Scientist: How does the starting antibody Fv sit on its target, a FeoA family protein?

Target: MRLVDIPSGKSVKIIDITGGMGMRNRLAAIGIYPGATIKVVKAPPGPMIIEAAGTRLALGKGMASRIEVEEE

Starting design: VH: QVQLVQSGAEVKKPGSSVKVSCKASGYTSTVYEDSWVRQAPGQGLEYLGIIFPIVDKTNYNEKFKGRVTITADKSTSTAYMELSSLRSEDTAVYYCAREDFASDEFGVFLDVWGQGTMVTVSS VL: DVVMTQSPLSLPVTLGQPASISCRSSQSLVYSDGNTELYWFQQRPGQSPRRLIYEVSNRDSGVPDRFSGSGSGTDFTLKISRVEAEDVGVYYCMQDTYLPPTFGQGTKLEIK

Colleague: The heavy chain (HC) covers a target helix and neighboring strands, while the light chain (LC) meets the stretch from Thr18 to Arg26. HC Glu33, HC Glu99 and LC Asp96 all form salt bridges with target Arg26. Binder residues carry a chain label, target residues have none, and numbering is sequential along each chain.

All structures and binding changes here are computational predictions, not observations. Each step builds on the reference, the best design so far, and only favorable steps carry forward.

Scientist: Take HC phenylalanine 52 to tyrosine, LC glutamate 37 to asparagine and LC threonine 97 to leucine. The originals contact Arg26 and Ala29, Gly19, and the Met21 backbone, respectively.

Colleague: The step is computed to be unfavorable. HC Tyr52 adds Ile30, but LC Asn37 only grazes the target and LC Leu97 trades a backbone hydrogen bond for packing. A looser light chain may outweigh the gain.

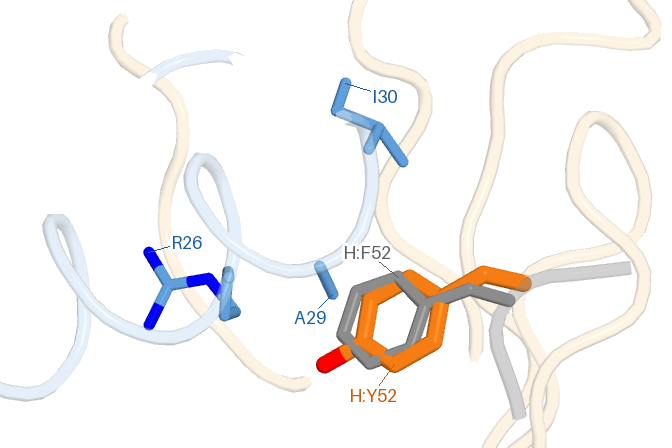
HC phenylalanine 52 (gray) to tyrosine (orange), with target Arg26, Ala29 and Ile30 (blue). Only one of the repeated predictions is pictured each time, with dashes for its possible hydrogen bonds; a bond that most other predictions lack is treated as absent in the text.

Scientist: HC Val55 brushes Ala29, HC Ala102 rests against Pro47 and Ala58, and HC Asp104 hydrogen-bonds to Lys61 and Gly62. What about HC valine 55 to leucine, alanine 102 to methionine and aspartate 104 to glutamine?

Colleague: Together they are computed to be unfavorable. Leucine settles against Ala29, but the other two lose their firm contacts, perhaps because longer side chains fit poorly there.

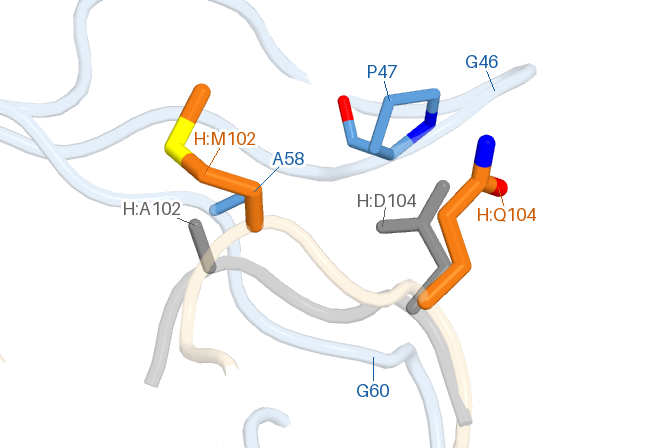
HC aspartate 104 to glutamine and alanine 102 to methionine near Gly46, Pro47, Ala58 and Gly60, with the old binder overlaid on the new pose.

Scientist: And HC glutamate 99 to aspartate, shortening a salt-bridge partner of Arg26?

Colleague: That is computed to be neutral. The bridge disappears, but the other acids around Arg26 probably suffice.

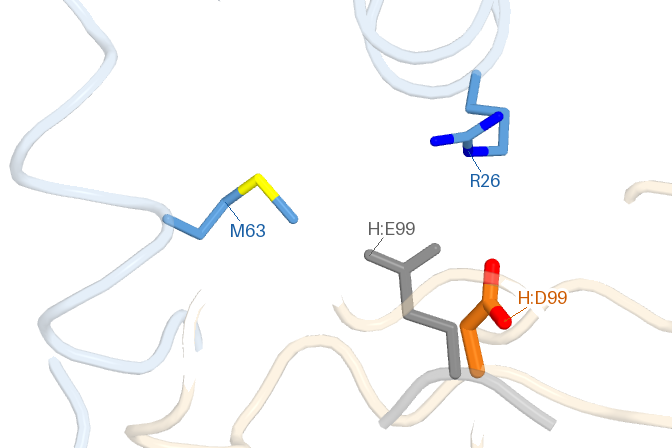
HC glutamate 99 to aspartate, with Arg26 and Met63.

Scientist: Consider HC phenylalanine 106 to arginine, LC glutamate 37 to leucine and LC glutamate 55 to glutamine. The ring lies against Gly62 and Arg66, while the acids meet Gly19 and Arg66, respectively.

Colleague: This is computed to be strongly unfavorable, and no reliable pose emerges. Adding positive charge near Arg66 while removing its salt-bridge partner is a plausible cause.

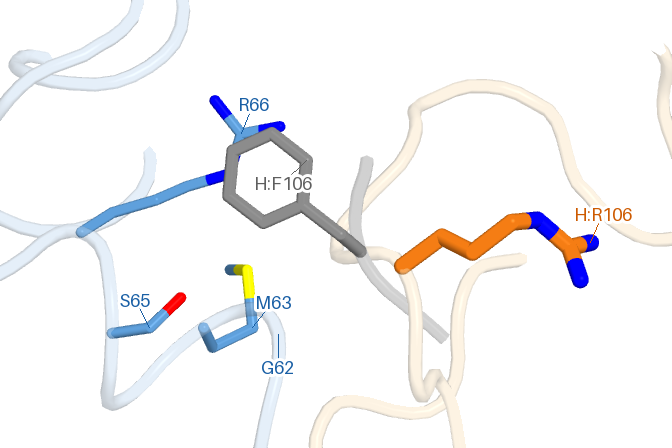
HC phenylalanine 106 to arginine, with Gly62, Met63, Ser65 and Arg66.

Scientist: What of LC leucine 99 to tyrosine, where leucine touches Asn25?

Colleague: It is computed to be unfavorable. Tyrosine finds no lasting contact, so its rigid ring may not fit beside the helix.

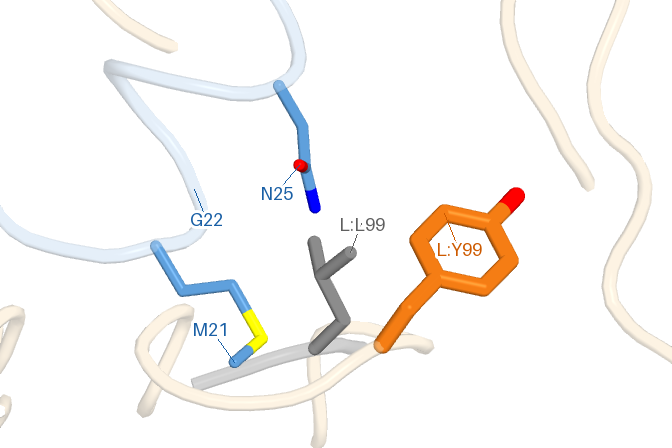
LC leucine 99 to tyrosine, with Met21, Gly22 and Asn25.

Scientist: HC Val31 touches Leu57, LC Asp33 bonds to Arg24 and the Gly19 and Gly20 backbones, and LC Leu99 meets Asn25. How about HC valine 31 to tryptophan, LC aspartate 33 to methionine and LC leucine 99 to glutamine?

Colleague: The combination is computed to be neutral. Methionine loses the polar network and glutamine only skims Asn25, but tryptophan adds Ala58 and LC Glu37 hydrogen-bonds to Gly20. Gains and losses may cancel.

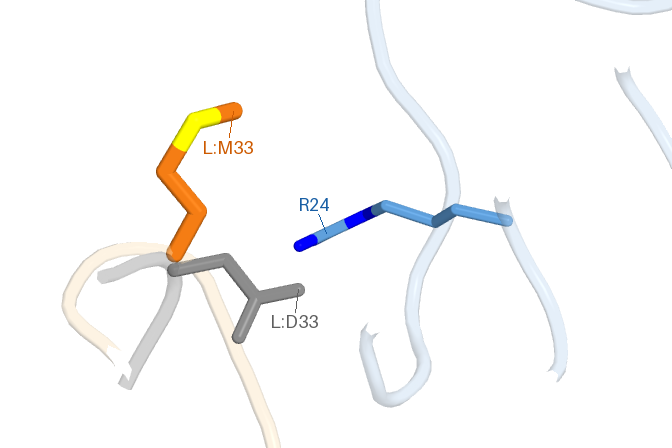
LC aspartate 33 to methionine near Arg24, with the old binder overlaid on the new pose.

Scientist: And HC valine 31 to threonine, at that same Leu57 contact?

Colleague: The substitution is computed to be strongly favorable and enters the reference. Threonine keeps Leu57, adds Ala58 and hydrogen-bonds to its backbone. Similar in size to valine, it likely fits the same space while offering the strand a hydroxyl.

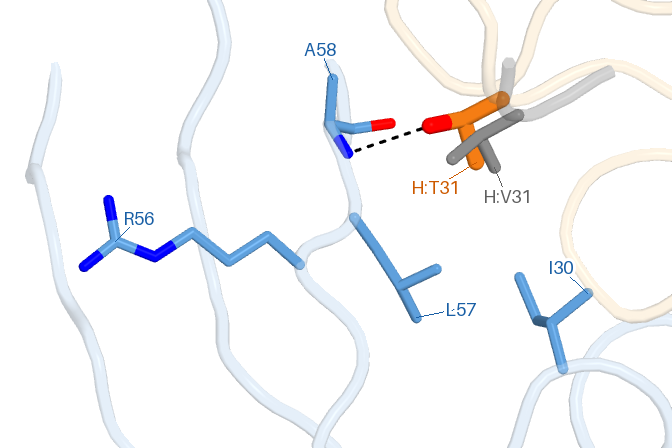
HC valine 31 to threonine, with Ile30, Arg56, Leu57 and Ala58.

Scientist: Now HC alanine 102 to tryptophan, HC aspartate 104 to serine and LC threonine 97 to asparagine? Alanine meets Pro47 and Ala58, aspartate here just skims Gly60 through Gly62, and threonine shares a backbone hydrogen bond with Met21.

Colleague: That set is computed to be strongly unfavorable. The binder cannot be placed with confidence. Tryptophan may overfill alanine's space, though its effect isn't isolated.

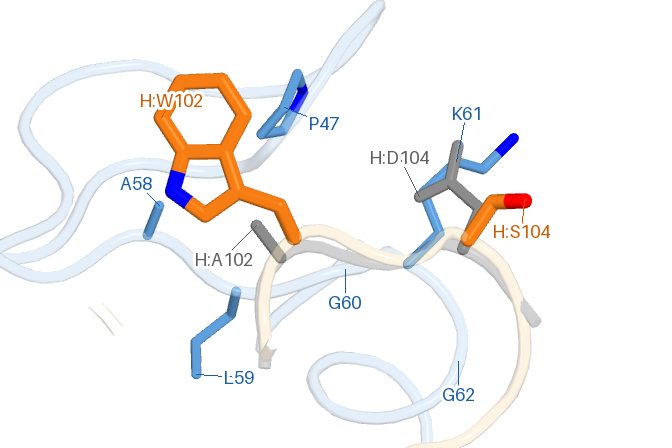
HC alanine 102 to tryptophan and aspartate 104 to serine, with Pro47 and Ala58 through Gly62.

Scientist: What about HC valine 108 to phenylalanine? Valine hardly reaches Met23 and Arg26.

Colleague: It is computed to be favorable and joins the reference. The ring contacts Met23, Gly62, Met63 and Arg66, and the backbone hydrogen-bonds to Arg26. The larger hydrophobic group probably fills space between the two helices.

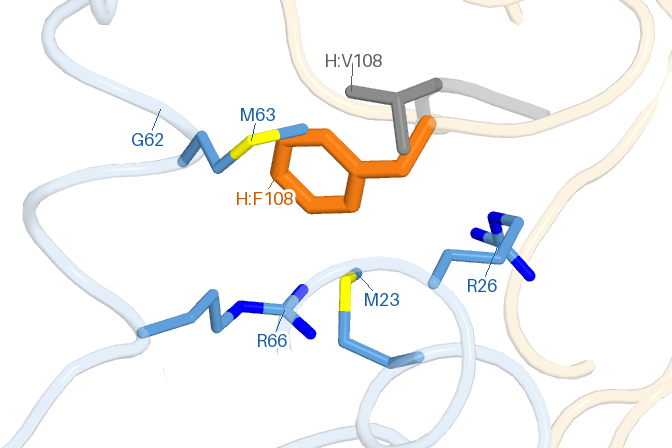
HC valine 108 to phenylalanine, with Met23, Arg26, Gly62, Met63 and Arg66.

Scientist: HC Thr31 holds Leu57 and Ala58, HC Phe52 covers Arg26, Ala29 and Ile30, and LC Leu99 touches Met21 and Asn25. What follows from HC threonine 31 to valine, HC phenylalanine 52 to aspartate and LC leucine 99 to lysine?

Colleague: The result is computed to be strongly unfavorable, with no dependable pose. Removing the hydroxyl and putting charges at two packing sites could both contribute.

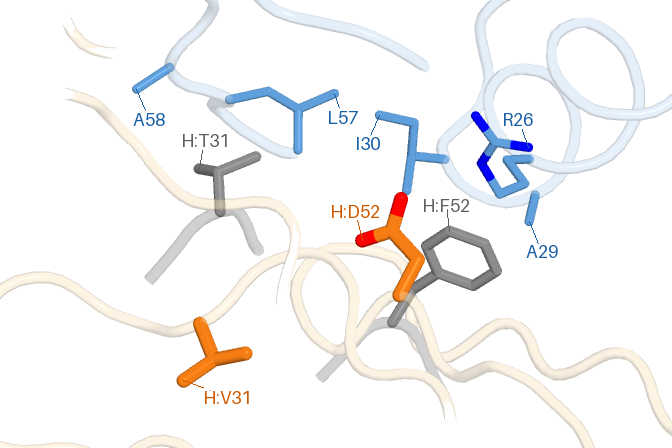
HC threonine 31 to valine and phenylalanine 52 to aspartate near Arg26, Ala29, Ile30, Leu57 and Ala58, with the variant overlaid on the earlier pose.

Scientist: And HC phenylalanine 109 to leucine, where the ring lies against Arg26?

Colleague: That is computed to be unfavorable. Leucine still touches Arg26, but HC Thr31 loses its hold on Ala58. An aromatic face may support the arginine, and the overall pose, better.

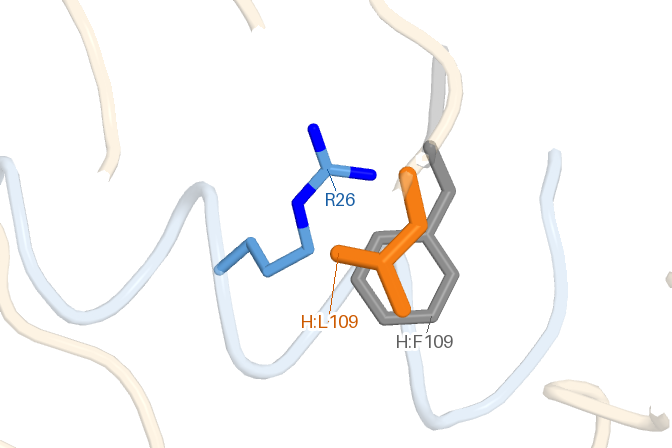
HC phenylalanine 109 to leucine, with Arg26.

Scientist: Take HC aspartate 104 to glutamate, HC glutamate 105 to aspartate and LC aspartate 96 to arginine. The first original hydrogen-bonds to Lys61 and Gly62, the second grazes Gly62, and the third bonds to Gly22 and Arg26.

Colleague: They are computed to be strongly unfavorable. HC Glu104 loses the hydrogen bonds, and HC Asp105 has no stable contact. LC Arg96 keeps the Gly22 backbone bond but puts positive charge beside Arg26, so repulsion likely contributes.

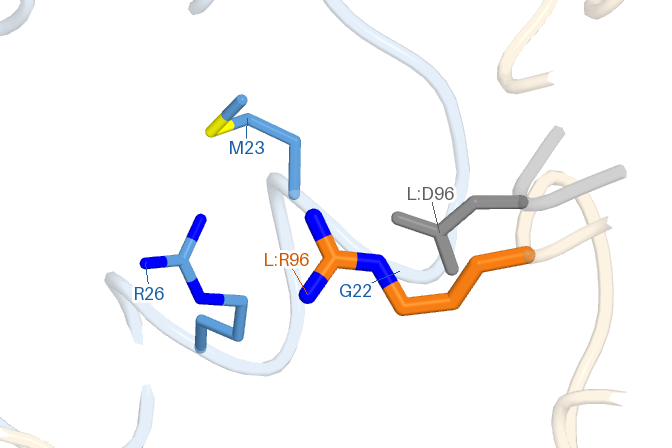
LC aspartate 96 to arginine, with Gly22, Met23 and Arg26.

Scientist: How about HC phenylalanine 106 to threonine, glycine 107 to asparagine and aspartate 111 to lysine? Only the phenylalanine has a consistent contact, with Gly62.

Colleague: This step is computed to be favorable, so all three enter the reference. HC Thr106 keeps Gly62, and its backbone hydrogen-bonds to Arg66. HC Asn107 brushes Met23 and Arg66, while HC Lys111 makes no lasting contact. The new bond may help, but no single substitution can take the credit.

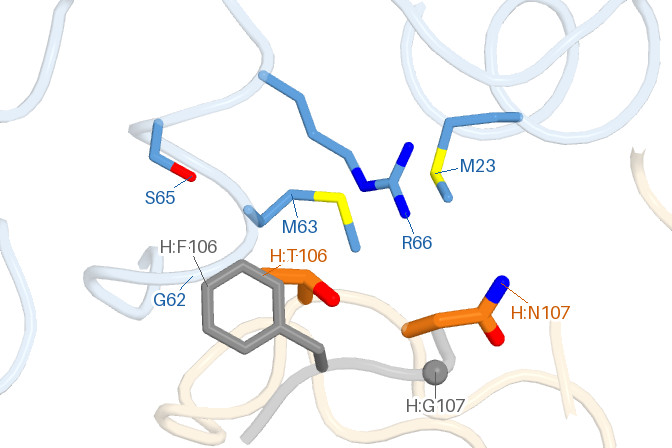
HC phenylalanine 106 to threonine and glycine 107 to asparagine, with Met23, Gly62, Met63, Ser65 and Arg66.

Scientist: What does HC phenylalanine 109 to lysine do at its Arg26 contact?

Colleague: It is computed to be unfavorable. Lysine still lies against Arg26, but like charges now sit together. As with leucine, losing the ring probably matters too.

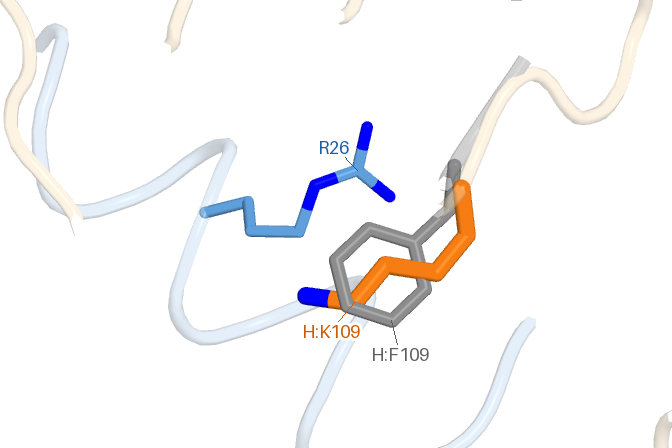
HC phenylalanine 109 to lysine, with Arg26.

Scientist: And HC serine 29 to isoleucine? Serine only grazes Ala58.

Colleague: The change is computed to be unfavorable. Isoleucine makes no persistent contact, and the salt bridges around Arg26 reshuffle. The contacts don't clearly explain this result.

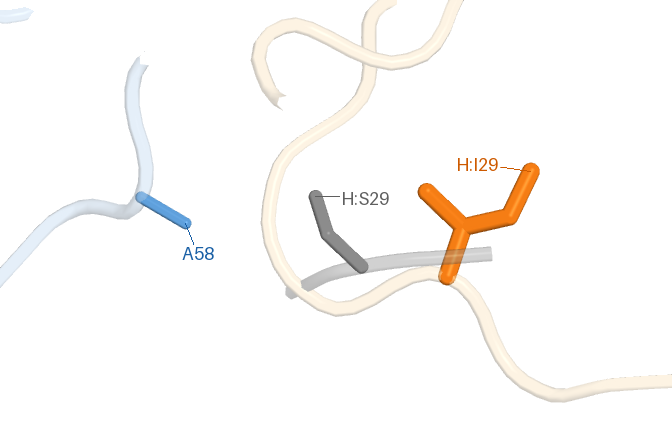
HC serine 29 to isoleucine, with Ala58.

Scientist: HC Val55 now rests against Ile30. What about HC valine 55 to tyrosine?

Colleague: That is computed to be unfavorable, although tyrosine keeps Ile30, adds Thr55 and Leu57, and hydrogen-bonds to the Ala52 backbone. HC Glu33 loses its packing against Arg26, but the cause remains unclear.

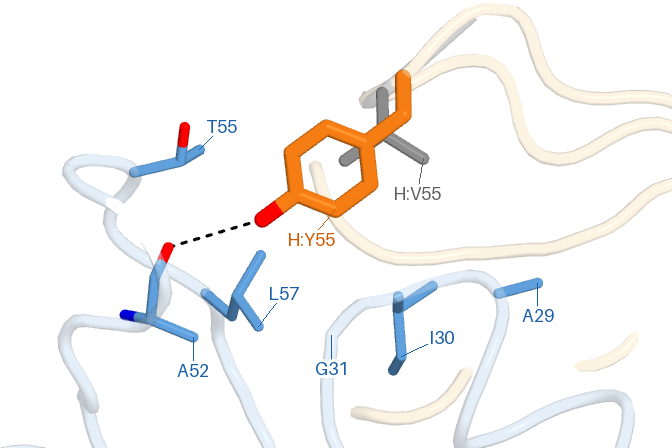
HC valine 55 to tyrosine, with target Ile30, Ala52, Thr55 and Leu57.

Scientist: Consider HC glutamate 99 to serine, LC asparagine 35 to valine and LC glutamate 37 to serine. The HC residue pairs with Arg26, and both LC residues touch Gly19.

Colleague: Overall, this is computed to be neutral. LC Val35 contacts Gly19 and Gly20, which LC Ser37 only brushes. HC Ser99 loses the salt bridge, but HC Glu33 forms one, apparently compensating.

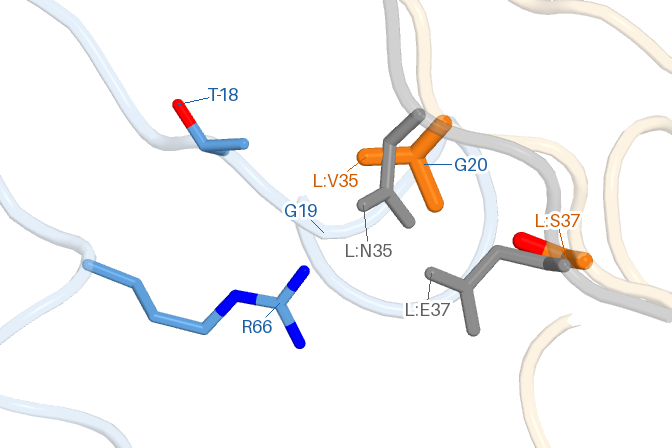
LC asparagine 35 to valine and glutamate 37 to serine, with Thr18, Gly19, Gly20 and Arg66.

Scientist: And LC tyrosine 98 to histidine, where tyrosine leans on Met21?

Colleague: It is computed to be neutral. Histidine scarcely reaches Met21, suggesting that this contact contributes little.

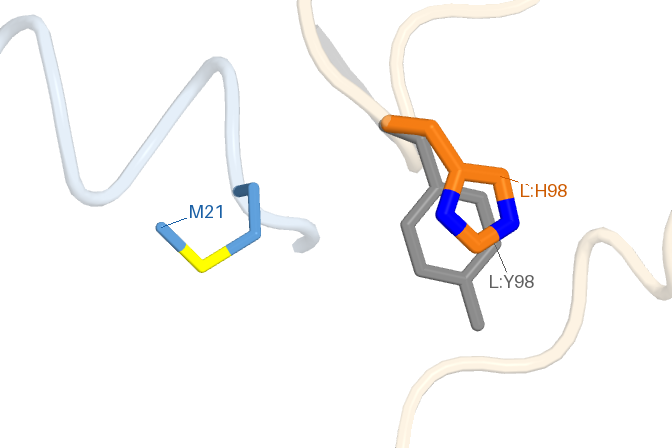
LC tyrosine 98 to histidine, with Met21.

Scientist: Which design ranks highest overall?

Colleague: The one carrying HC valine 31 to threonine, phenylalanine 106 to threonine, glycine 107 to asparagine, valine 108 to phenylalanine and aspartate 111 to lysine. Against the start it is computed to be strongly favorable, with a confidently predicted interface.

Final design: VH: QVQLVQSGAEVKKPGSSVKVSCKASGYTSTTYEDSWVRQAPGQGLEYLGIIFPIVDKTNYNEKFKGRVTITADKSTSTAYMELSSLRSEDTAVYYCAREDFASDETNFFLKVWGQGTMVTVSS VL: DVVMTQSPLSLPVTLGQPASISCRSSQSLVYSDGNTELYWFQQRPGQSPRRLIYEVSNRDSGVPDRFSGSGSGTDFTLKISRVEAEDVGVYYCMQDTYLPPTFGQGTKLEIK

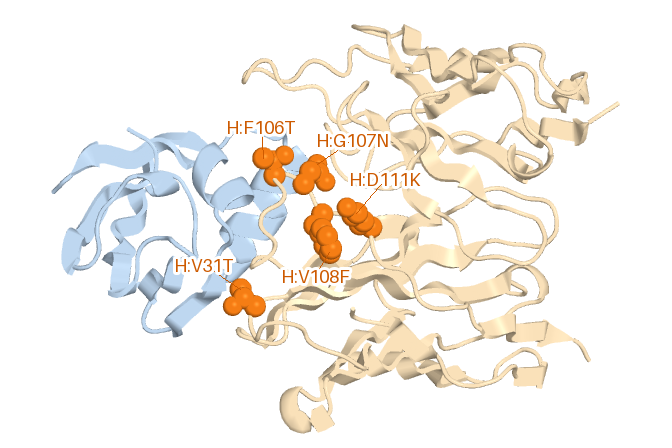
The final complex, with the target pale blue, the binder pale orange and side chains that differ from the start as orange spheres.

Scientist: What does this target want from a binder?

Colleague: The predictions favor surrounding Arg26 with aromatic rings and acids. The clearest case is phenylalanine at HC 109. HC Phe52 and LC Asp96 look useful too, though they change only in combinations, while the HC Glu99 salt bridge appears replaceable.

They also favor a small hydroxyl side chain at HC 31 for the Ala58 backbone, and phenylalanine at HC 108, although its packing is not steady in the final model. HC Thr106, Asn107 and Lys111 are favored as a group. The highest-ranked design keeps HC Phe101 against Leu27, Ile30 and Met63, short side chains at HC 102 and 104, leucine at LC 99, and acids at LC 33 and 55 facing Arg24 and Arg66.

The predictions argue against positive charge beside Arg26 or Arg66, and against extra bulk at HC 29, 55 and probably 102. More contacts alone do not ensure better predicted binding.